The target was the C-terminal gp53-like domain of a putative tail fiber protein from Brucella pseudogrignonensis. The binder, an antibody Fv, was modelled against a site made of strands and neighbouring loops.

Target sequence: MGGVDNAAYKKLPGGLIFQTGSVTQTGTDYRINFPSAFPTACMWVKARSTYPIEGIQYLGIATTGKTASGVDIRVRNMVNGGTVQPQGSVPVEWFAVGY

Starting design: VH: QVKLQQSGAEFVKAGASVKLSCKTSGYTRYPYIIHWVKQSPGQGLEWIGEIDTYYGIPNYNQKFKGKATLTVDKSSSTAYMHLNSLTSEDSAVYYCTSYYGYSQSWGQGTTVTVSS VL: DIELTQSPLSLPVSLGDQASISCTSSQSLTNSEGNAILHWYLQKPGQSPKLLIYTASNRASGVPDRFSGSGSGTDFTLKISRVEAADLGIYFCSQIYVQPVTFGGGTKLEIK

Co-folded model of the target and the binder:
């Protein structure tokens, strides 16, 4: 559930670890757990939507509160000329690097 | 306003299957999720899973994988939940529910009664 | 799974009393932005649950201001300042922070 679909775990030179995954559905503000916790720290994490939003809408995805074991995701819909609204239920792909 | 209308009560024999429906209306141009919730006497509320109505991709509570299958028919704006291999433990009221902005709408519930 | 424990299980009151219902989570529900992803619902007899409070402290549309929610981390409280007959039913807390979504066992608010 917490970001395990299509997950990958790769060790790199220098002790870096690269992890990827996807979350296909969930609420607007949620936490994902990495398939495997980083031994020491998560250095970077990035998430994006693969949802093809057209017209007057755009999806914003934030990552906050990263730890060795996971990260918080926040999804918002931004409508041109409107206000930011909570947006659930979009596919999210993510990747993380750490050690 | 978002409205969810569920199908009527089901009276089925153990071992059979049932397909419950949840017809939606009032949604605008935003994608949305339909959640399914089970309410058993004395066991309270359990989240079964959710389904995205744009791609039709379901996400299940692990406890209900293999028991429940969630689908959506976009042309009729109807979400479905298929329950297989029914036992008396599946007797419950089943709700569909959805968030829209800062609001949440619930269907009226569908009672499933499983007889031996 | 995150376990939610409600207290009390039954809360008998007189109309006009203040009522207080507790929900304790097995893990923190406060995200890194300081928002606790916990909701409160009321299910009146014969009805579906209805959202009362979202994100610990925000009243849903149409919910009277005599309902208030508070708390963060693992401990949350729902208060009703002056109980009316329309407030009777079963109250549930629920978290959607970490799947699977889970619910508290319920608190029945009833007349003494």
């Amino acid at each position: 559930m917490g970001g395990v679909d299509n997950a990958a775990y790769k060790k790199l030179p220098g002790g870096l670890i690269f992890q990827t995954g996807s979350v296909t559905q969930t609420g607007t503000d949620y936490r994902i757990n990495f398939p495997s916790a980083f031994p020491t720290a998560c250095m970077w994490v990035k998430a994006r939507s693969t949802y093809p939003i057209e017209g007057i809408q755009y999806l914003g995805i934030a990552t906050t509160g990263k730890t060795a074991s996971g990260v918080d995701i926040r999804v918002r819909n931004m409508v041109n000329g409107g206000t930011v609204q909570p947006q659930g239920s979009v596919p999210v792909e993510w990747f993380a690097v750490g050690y | 306003q978002v409205k969810l209308q569920q199908s009527g009560a089901e009276f089925v024999k153990a071992g059979a299957s049932v397909k419950l429906s949840c017809k939606t209306s009032g949604y605008t141009r935003y994608p949305y999720i339909i959640h399914w919730v089970k309410q058993s006497p004395g066991q309270g509320l359990e989240w079964i899973g959710e389904i995205d109505t744009y791609y039709g991709i379901p996400n299940y509570n692990q406890k209900f994988k293999g028991k429940a299958t969630l689908t959506v028919d976009k042309s009729s704006s109807t979400a479905y939940m298929h329950l297989n291999s029914l036992t008396s433990e599946d007797s419950a009221v089943y709700y569909c529910t959805s968030y829209y902005g800062y609001s949440q709408s619930w269907g009226q519930g569908t009672t499933v009664t499983v007889s031996s | 799974d995150i376990e939610l424990t409600q207290s009390p299980l039954s809360l008998p009151v007189s109309l006009g009393d203040q009522a207080s219902i507790s929900c304790t989570s097995s893990q923190s529900l406060t995200n890194s932005e300081g928002n606790a992803i916990l909701h409160w619902y009321l299910q009146k007899p014969g009805q579906s649950p209805k959202l009362l409070i979202y994100t610990a402290s925000n009243r849903a549309s149409g919910v009277p201001d005599r309902f208030s929610g508070s708390g963060s981390g693992t401990d949350f409280t729902l208060k009703i300042s002056r109980v009316e007959a329309a407030d009777l039913g079963i109250y549930f807390c629920s978290q959607i922070y970490v799947q699977p979504v889970t619910f508290g066992g319920g608190t029945k608010l009833e007349i003494k």

Numbering runs sequentially along each chain, not by an antibody scheme. Binder residues are marked VH or VL. All structures were computed, and every effect on binding came from a calculated interface score rather than a measurement.

## Mutant 1: VH 101 and VL 33

VH G101->E replaced a glycine grazing target P86. VL E33->I removed a carboxylate that paired with target R74, lay against T64 and sat near the like-charged D29. Predicted binding was unchanged, so the starting design stayed. VH E101 found no steady partner, while VL I33 rested on R74. Relief from repulsion may have offset the lost salt bridge.

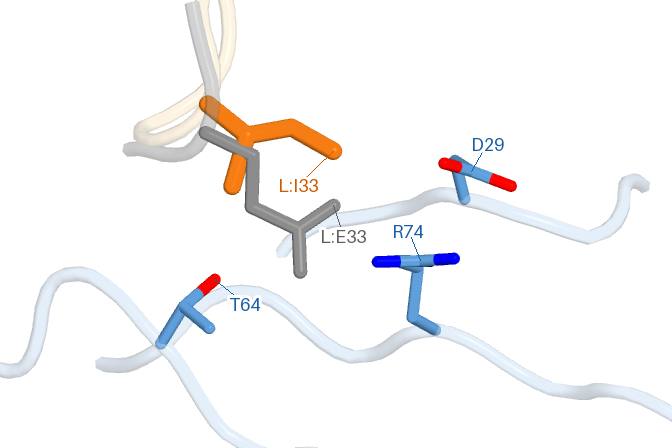
VL E33->I near target D29, T64 and R74, with the old side chain gray, the new one orange and target residues blue. Here and below, any dashes link polar atoms that lie close in one sampled model; the text goes by what most predictions agree on, which may be fewer bonds.

## Mutant 2: VH 35

VH H35->R changed a CDR-H1 histidine with no lasting target contact. Predicted binding was stronger, and this became the best design so far. The arginine packed against target T26 and hydrogen-bonded to it, probably thanks to its longer reach. VH I33 also met T26, and the VH Y99 backbone bonded to target S89.

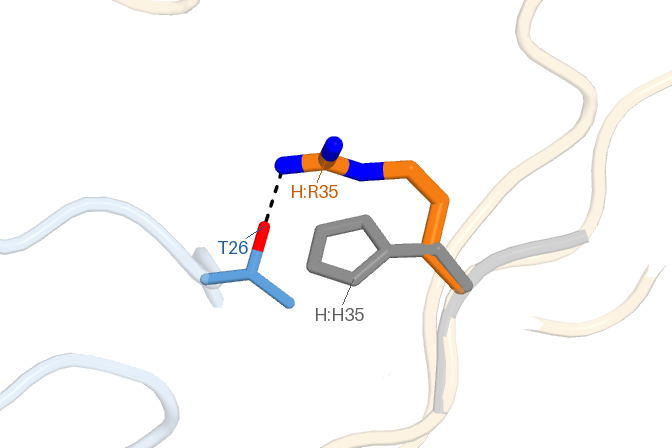
VH H35->R beside target T26.

## Mutant 3: VH 101 and VL 97

VH G101->H was paired with VL Y97->I. The glycine skimmed target P86; the tyrosine lay against target Y30, R31 and D72, hydrogen-bonding to D72 and, backbone to backbone, to R31. The mutant was far inferior by the score and could not be placed reliably. Losing the well-connected tyrosine was a plausible cause, though neither substitution was tested alone.

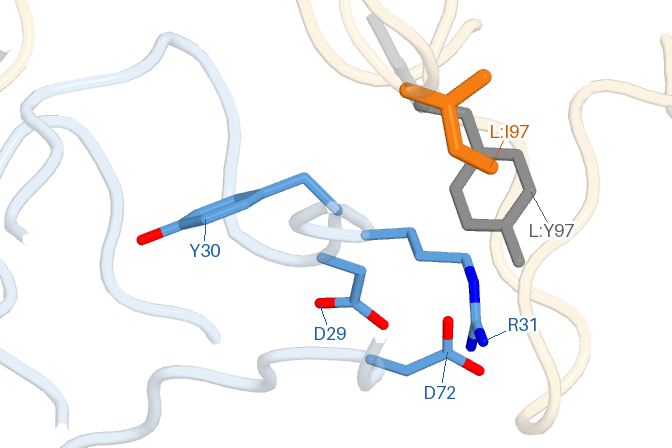
VL Y97->I among target D29, Y30, R31 and D72.

## Mutant 4: VH 31

VH P31->M replaced a CDR-H1 proline resting on target Y51. Predicted binding was greatly reduced, and no trustworthy complex emerged. Proline restricts the backbone, so the longer, flexible methionine may have loosened the loop or fitted poorly.

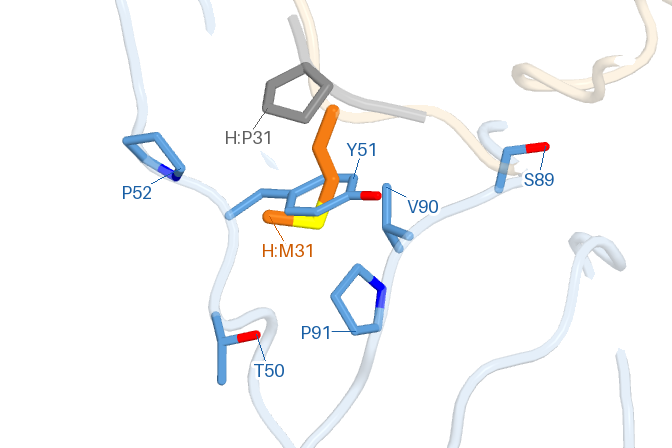
VH P31->M near target Y51, P52 and V90.

## Mutant 5: VH 99

VH Y99->H altered a CDR-H3 residue that packed on target T26 and bonded through its backbone to S89. Predicted binding was unchanged, and the tyrosine stayed. Histidine kept both interactions, suggesting that a smaller ring sufficed, although VL S32 stopped packing on target T64.

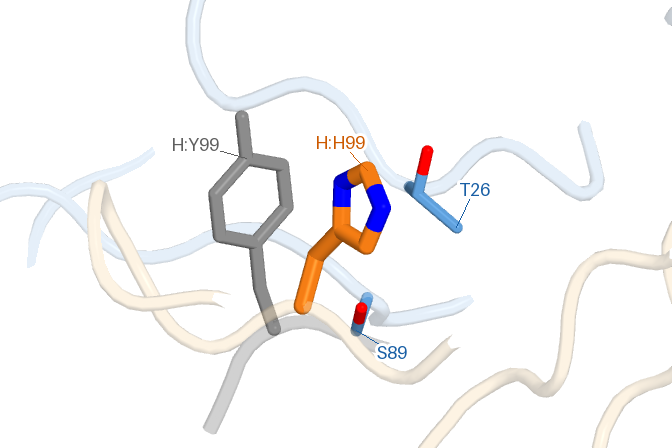
VH Y99->H with target T26 and S89.

## Mutant 6: VH 30 and 35

VH Y30->W changed a ring touching target Q57 and hydrogen-bonding to Q87, while VH R35->K changed a partner of target T26. The score rated the pair about level with the best design so far. Tryptophan made no steady contact, but lysine preserved the T26 interactions, suggesting that either long, basic donor could serve.

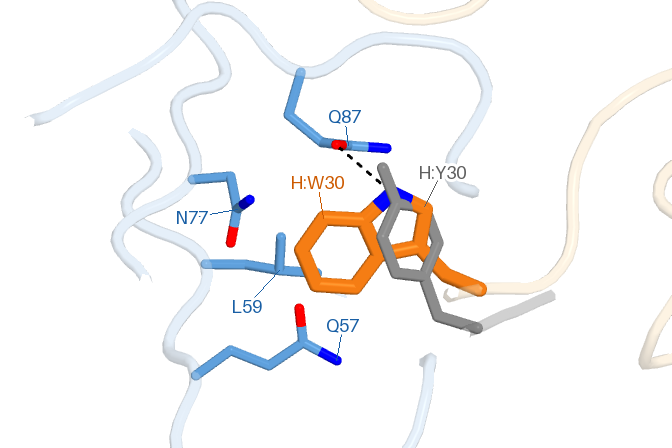
VH Y30->W near target Q57, N77 and Q87.

## Mutant 7: VH 33 and 54

VH I33->P replaced a side chain contacting target T24 to T26, S89 and V90. VH Y54->L replaced a ring on target Y51 and P52. Predicted binding held steady. The pose shifted, leaving proline on S89 and leucine on Y51. VH Y55 now packed on Y51 and P52, perhaps compensating.

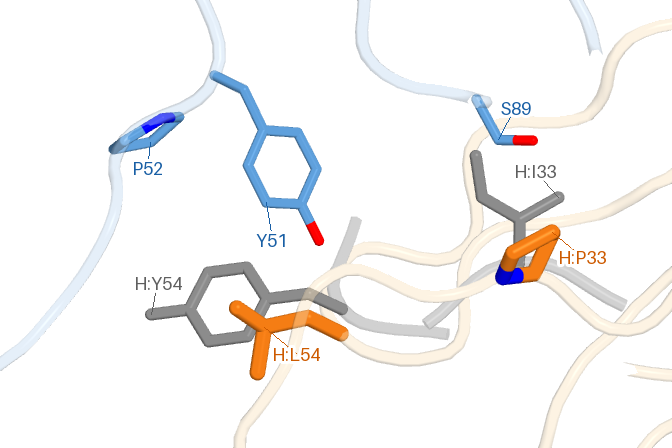
VH I33->P and Y54->L with target Y51, P52 and S89.

## Mutant 8: VH 29 and VL 99

VH R29->H changed a residue brushing target E54, I56 and Q57. VL Q99->N shortened one that lay on target Q25 and bonded to the T24 backbone. Predicted binding was weaker, and the pose was uncertain. Asparagine may have fallen short of T24, but the arginine's loss could also have mattered.

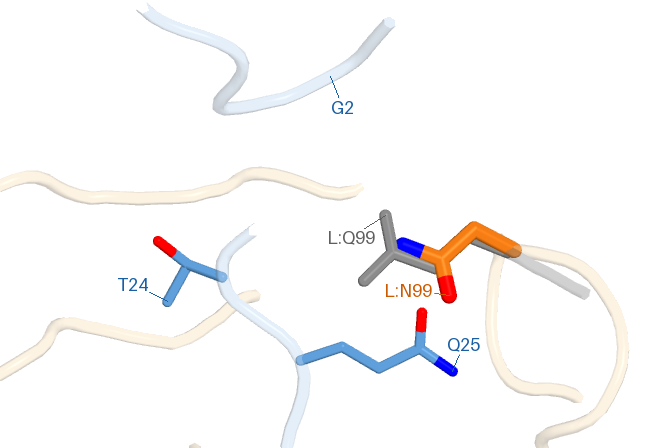
VL Q99->N near target T24 and Q25.

## Mutant 9: VL 33

VL E33->D shortened the acid that contacted target T64 and R74 near D29. Predicted binding was unchanged. Aspartate gave up the T64 packing but kept the R74 salt bridge and the nearby like charge, so the electrostatic balance probably changed little.

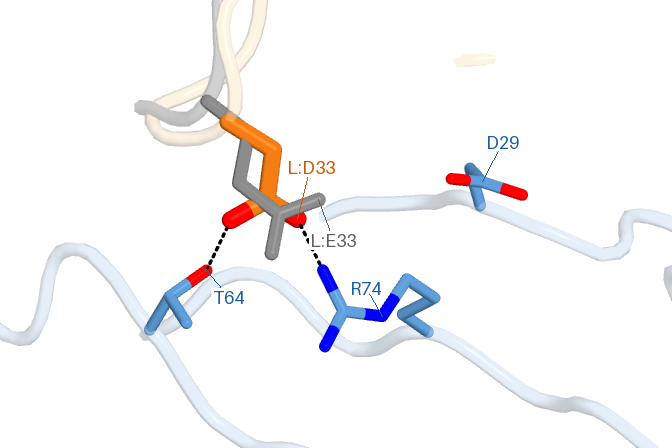
VL E33->D with target D29, T64 and R74.

## Mutant 10: VH 99

VH Y99->L removed the ring on target T26, at the position whose backbone bonded to S89. The mutant was neither superior nor inferior by the score. Leucine lost the packing but retained the bond. As with histidine, the main chain seemed more important than the side chain.

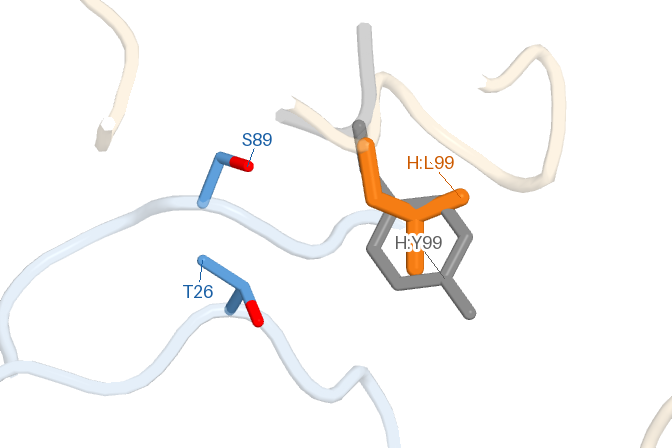
VH Y99->L beside target T26 and S89.

## Mutant 11: VH 30 and 58

VH Y30->T shrank the residue contacting target Q57 and Q87, and VH P58->A changed one with no steady partner. Predicted binding stayed much the same. Threonine only grazed the glutamines, and alanine remained unengaged. Together with mutant 6, this suggested that the tyrosine's contacts were dispensable.

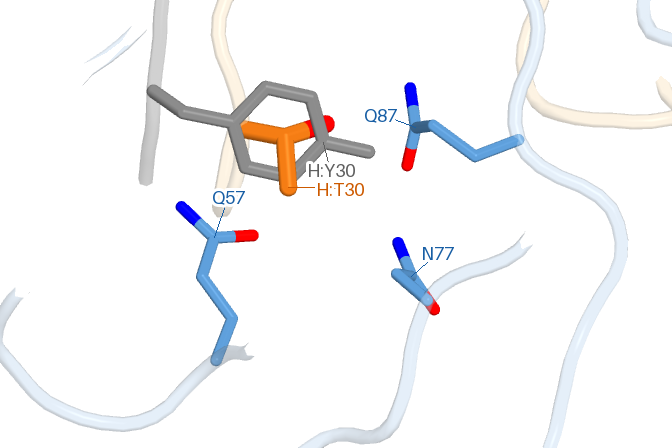
VH Y30->T near target Q57, N77 and Q87.

## Mutant 12: VH 101 and VL 32

VH G101->T enlarged the glycine by target P86. VL S32->K replaced a serine hydrogen-bonded to target T64, D72 and the G65 backbone. Predicted binding was much weaker, with no dependable pose. Lysine probably could not fit the serine's close polar network, although the threonine may have contributed.

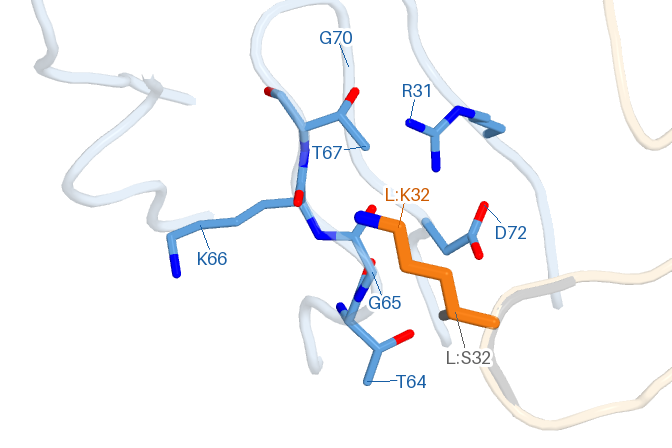
VL S32->K among target T64, G65 and D72.

## Mutant 13: VH 29 and VL 97

VH R29->K altered the arginine lightly touching target E54, I56 and Q57. VL Y97->F took the hydroxyl off the ring lying against target Y30, R31 and D72. Predicted binding fell sharply, and the docking was unreliable. The hydroxyl's likely bond to D72 offered an explanation consistent with mutant 3, but VH R29 had also changed in the weaker mutant 8.

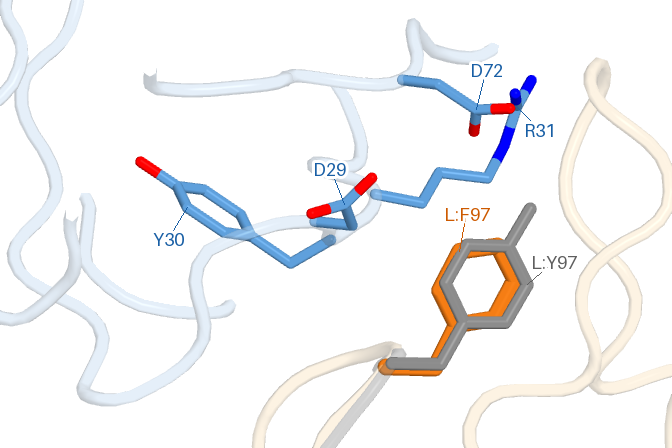
VL Y97->F among target Y30, R31 and D72.

## Mutant 14: VH 59 and 98

VH N59->V removed an amide that touched target G3 and bonded to the T24 backbone. VH S98->Y enlarged a residue just reaching target S89. This mutant was inferior by the score. Valine merely brushed T24 and T26, tyrosine found no steady contact, and VH Y30 lost its hold on target Q87. Either the missing amide or the added bulk may have disturbed the fit.

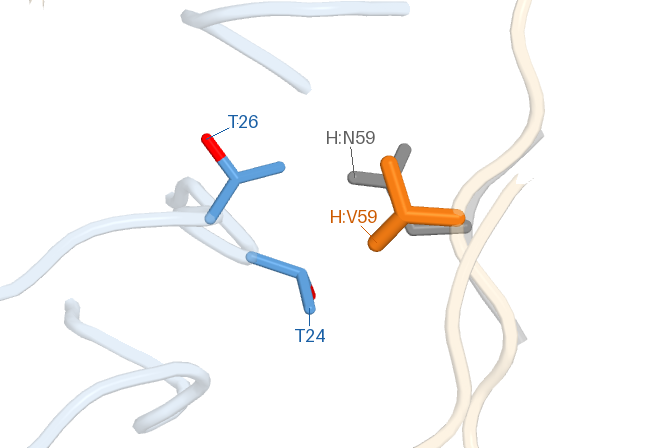
VH N59->V near target T24 and T26.

## Mutant 15: VH 50 and 59

VH E50->Q neutralized an acid hydrogen-bonded to the side chain and backbone of target T26. VH N59->R lengthened the residue contacting target G3 and T24. Predicted binding was greatly reduced, and no convincing pose was found. Both substitutions made the region around VH R35 more positive, possibly upsetting its hydrogen bonds.

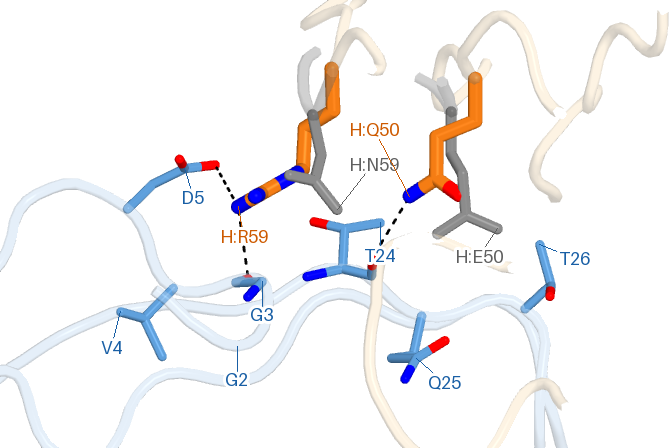
VH E50->Q and N59->R near target G3, T24, Q25 and T26.

## Mutant 16: VH 99 and VL 96

VH Y99->H, at the contact with target T26 and S89, was combined with VL I96->N, where the backbone had bonded to target Q25. Predicted binding was improved, making this the best design so far. Histidine preserved its position's contacts, asparagine lightly touched target Q25 to G27, D29 and Y30, and VH Y102 gained packing and a hydrogen bond at target T28. Because histidine alone had been neutral, asparagine probably contributed, alone or jointly, perhaps by suiting this polar stretch.

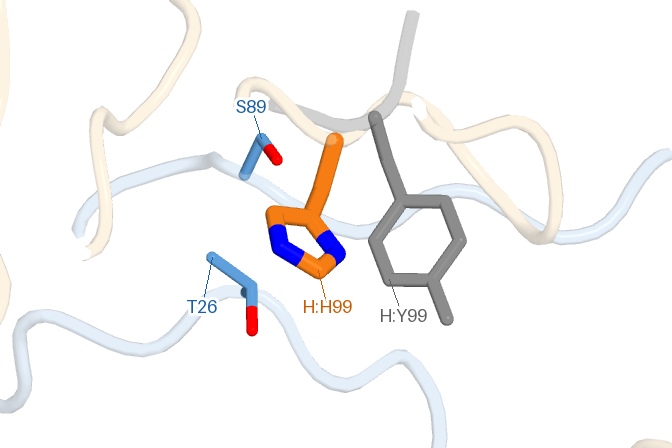
VH Y99->H with target T26 and S89.

## Mutant 17: VH 100

VH Y100->I replaced a ring packed on target Q87. Predicted binding was unchanged, so tyrosine was retained. Isoleucine scarcely reached Q87, suggesting that this packing added little.

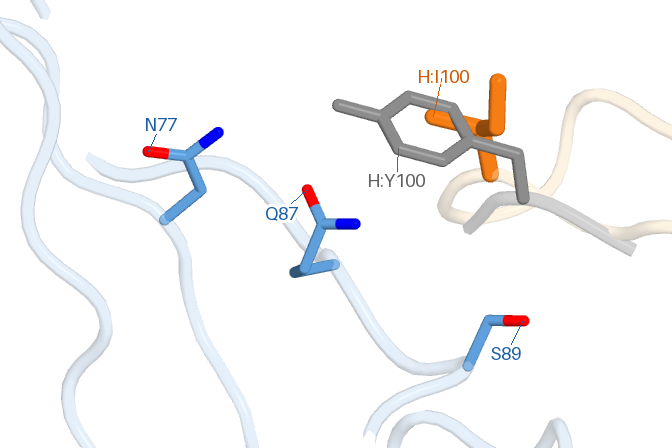
VH Y100->I near target N77, Q87 and S89.

## Mutant 18: VH 33 and 102

VH I33->A trimmed a side chain touching target T24 to T26 and S89. VH Y102->T replaced a ring that bonded to target T28 and packed on T28 and P86. The mutant was superior by the score and was kept. Alanine packed on S89 and bonded to it through its backbone, while threonine retained P86. VH P31 gained target Q87 and V90, and VH D52 met target T24, although VH N59 lost its T24 bond. Less bulk may have allowed closer seating, but neither substitution was isolated.

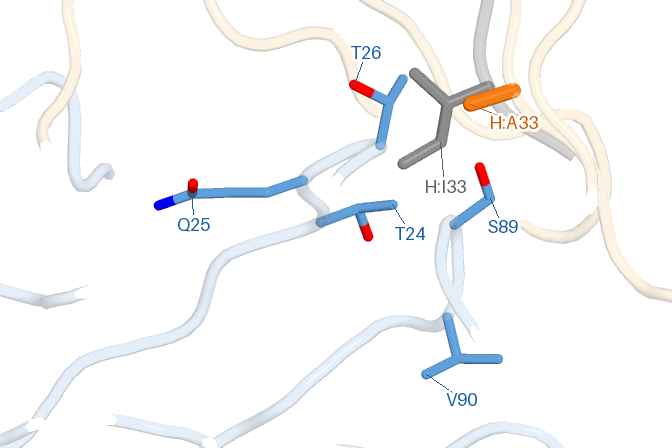
VH I33->A among target T24, Q25, T26, S89 and V90.

## The resulting design

Mutant 18 was the overall best, carrying VH I33->A, H35->R, Y99->H and Y102->T, plus VL I96->N. Its predicted binding was much stronger than the starting design's, though confidence in the modelled interface was only moderate.

Final design: VH: QVKLQQSGAEFVKAGASVKLSCKTSGYTRYPYAIRWVKQSPGQGLEWIGEIDTYYGIPNYNQKFKGKATLTVDKSSSTAYMHLNSLTSEDSAVYYCTSHYGTSQSWGQGTTVTVSS VL: DIELTQSPLSLPVSLGDQASISCTSSQSLTNSEGNAILHWYLQKPGQSPKLLIYTASNRASGVPDRFSGSGSGTDFTLKISRVEAADLGIYFCSQNYVQPVTFGGGTKLEIK

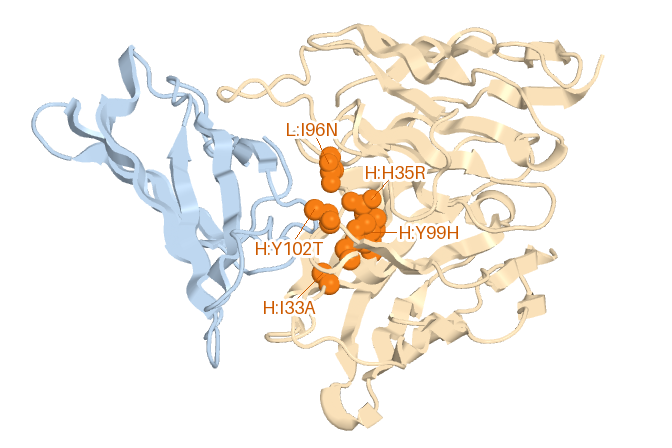
The final complex, with the target pale blue, the binder pale orange and side chains differing from the start as orange spheres.

## What the target favored

The predictions favored hydrogen-bonding partners around target T26: a long, basic side chain at VH 35, with glutamate retained at VH 50. Target S89 was held by the backbones of VH 33 and VH 99, and VH P31 and Y54 covered target Y51. A small VH 33 and VH 102 did well together, as did a polar VL 96 alongside VH H99. Near target D72, the predictions favored keeping the small hydroxyl of VL S32 and the ring and hydroxyl of VL Y97, although that evidence came from paired substitutions.

VH 30, 99 and 100 and VL 33 tolerated varied side chains. The changes to avoid were methionine at VH 31 and, less certainly, lysine at VL 32, added positive charge at VH 50 and 59, and the pairs that replaced VH R29, VH N59, VL Y97 or VL Q99.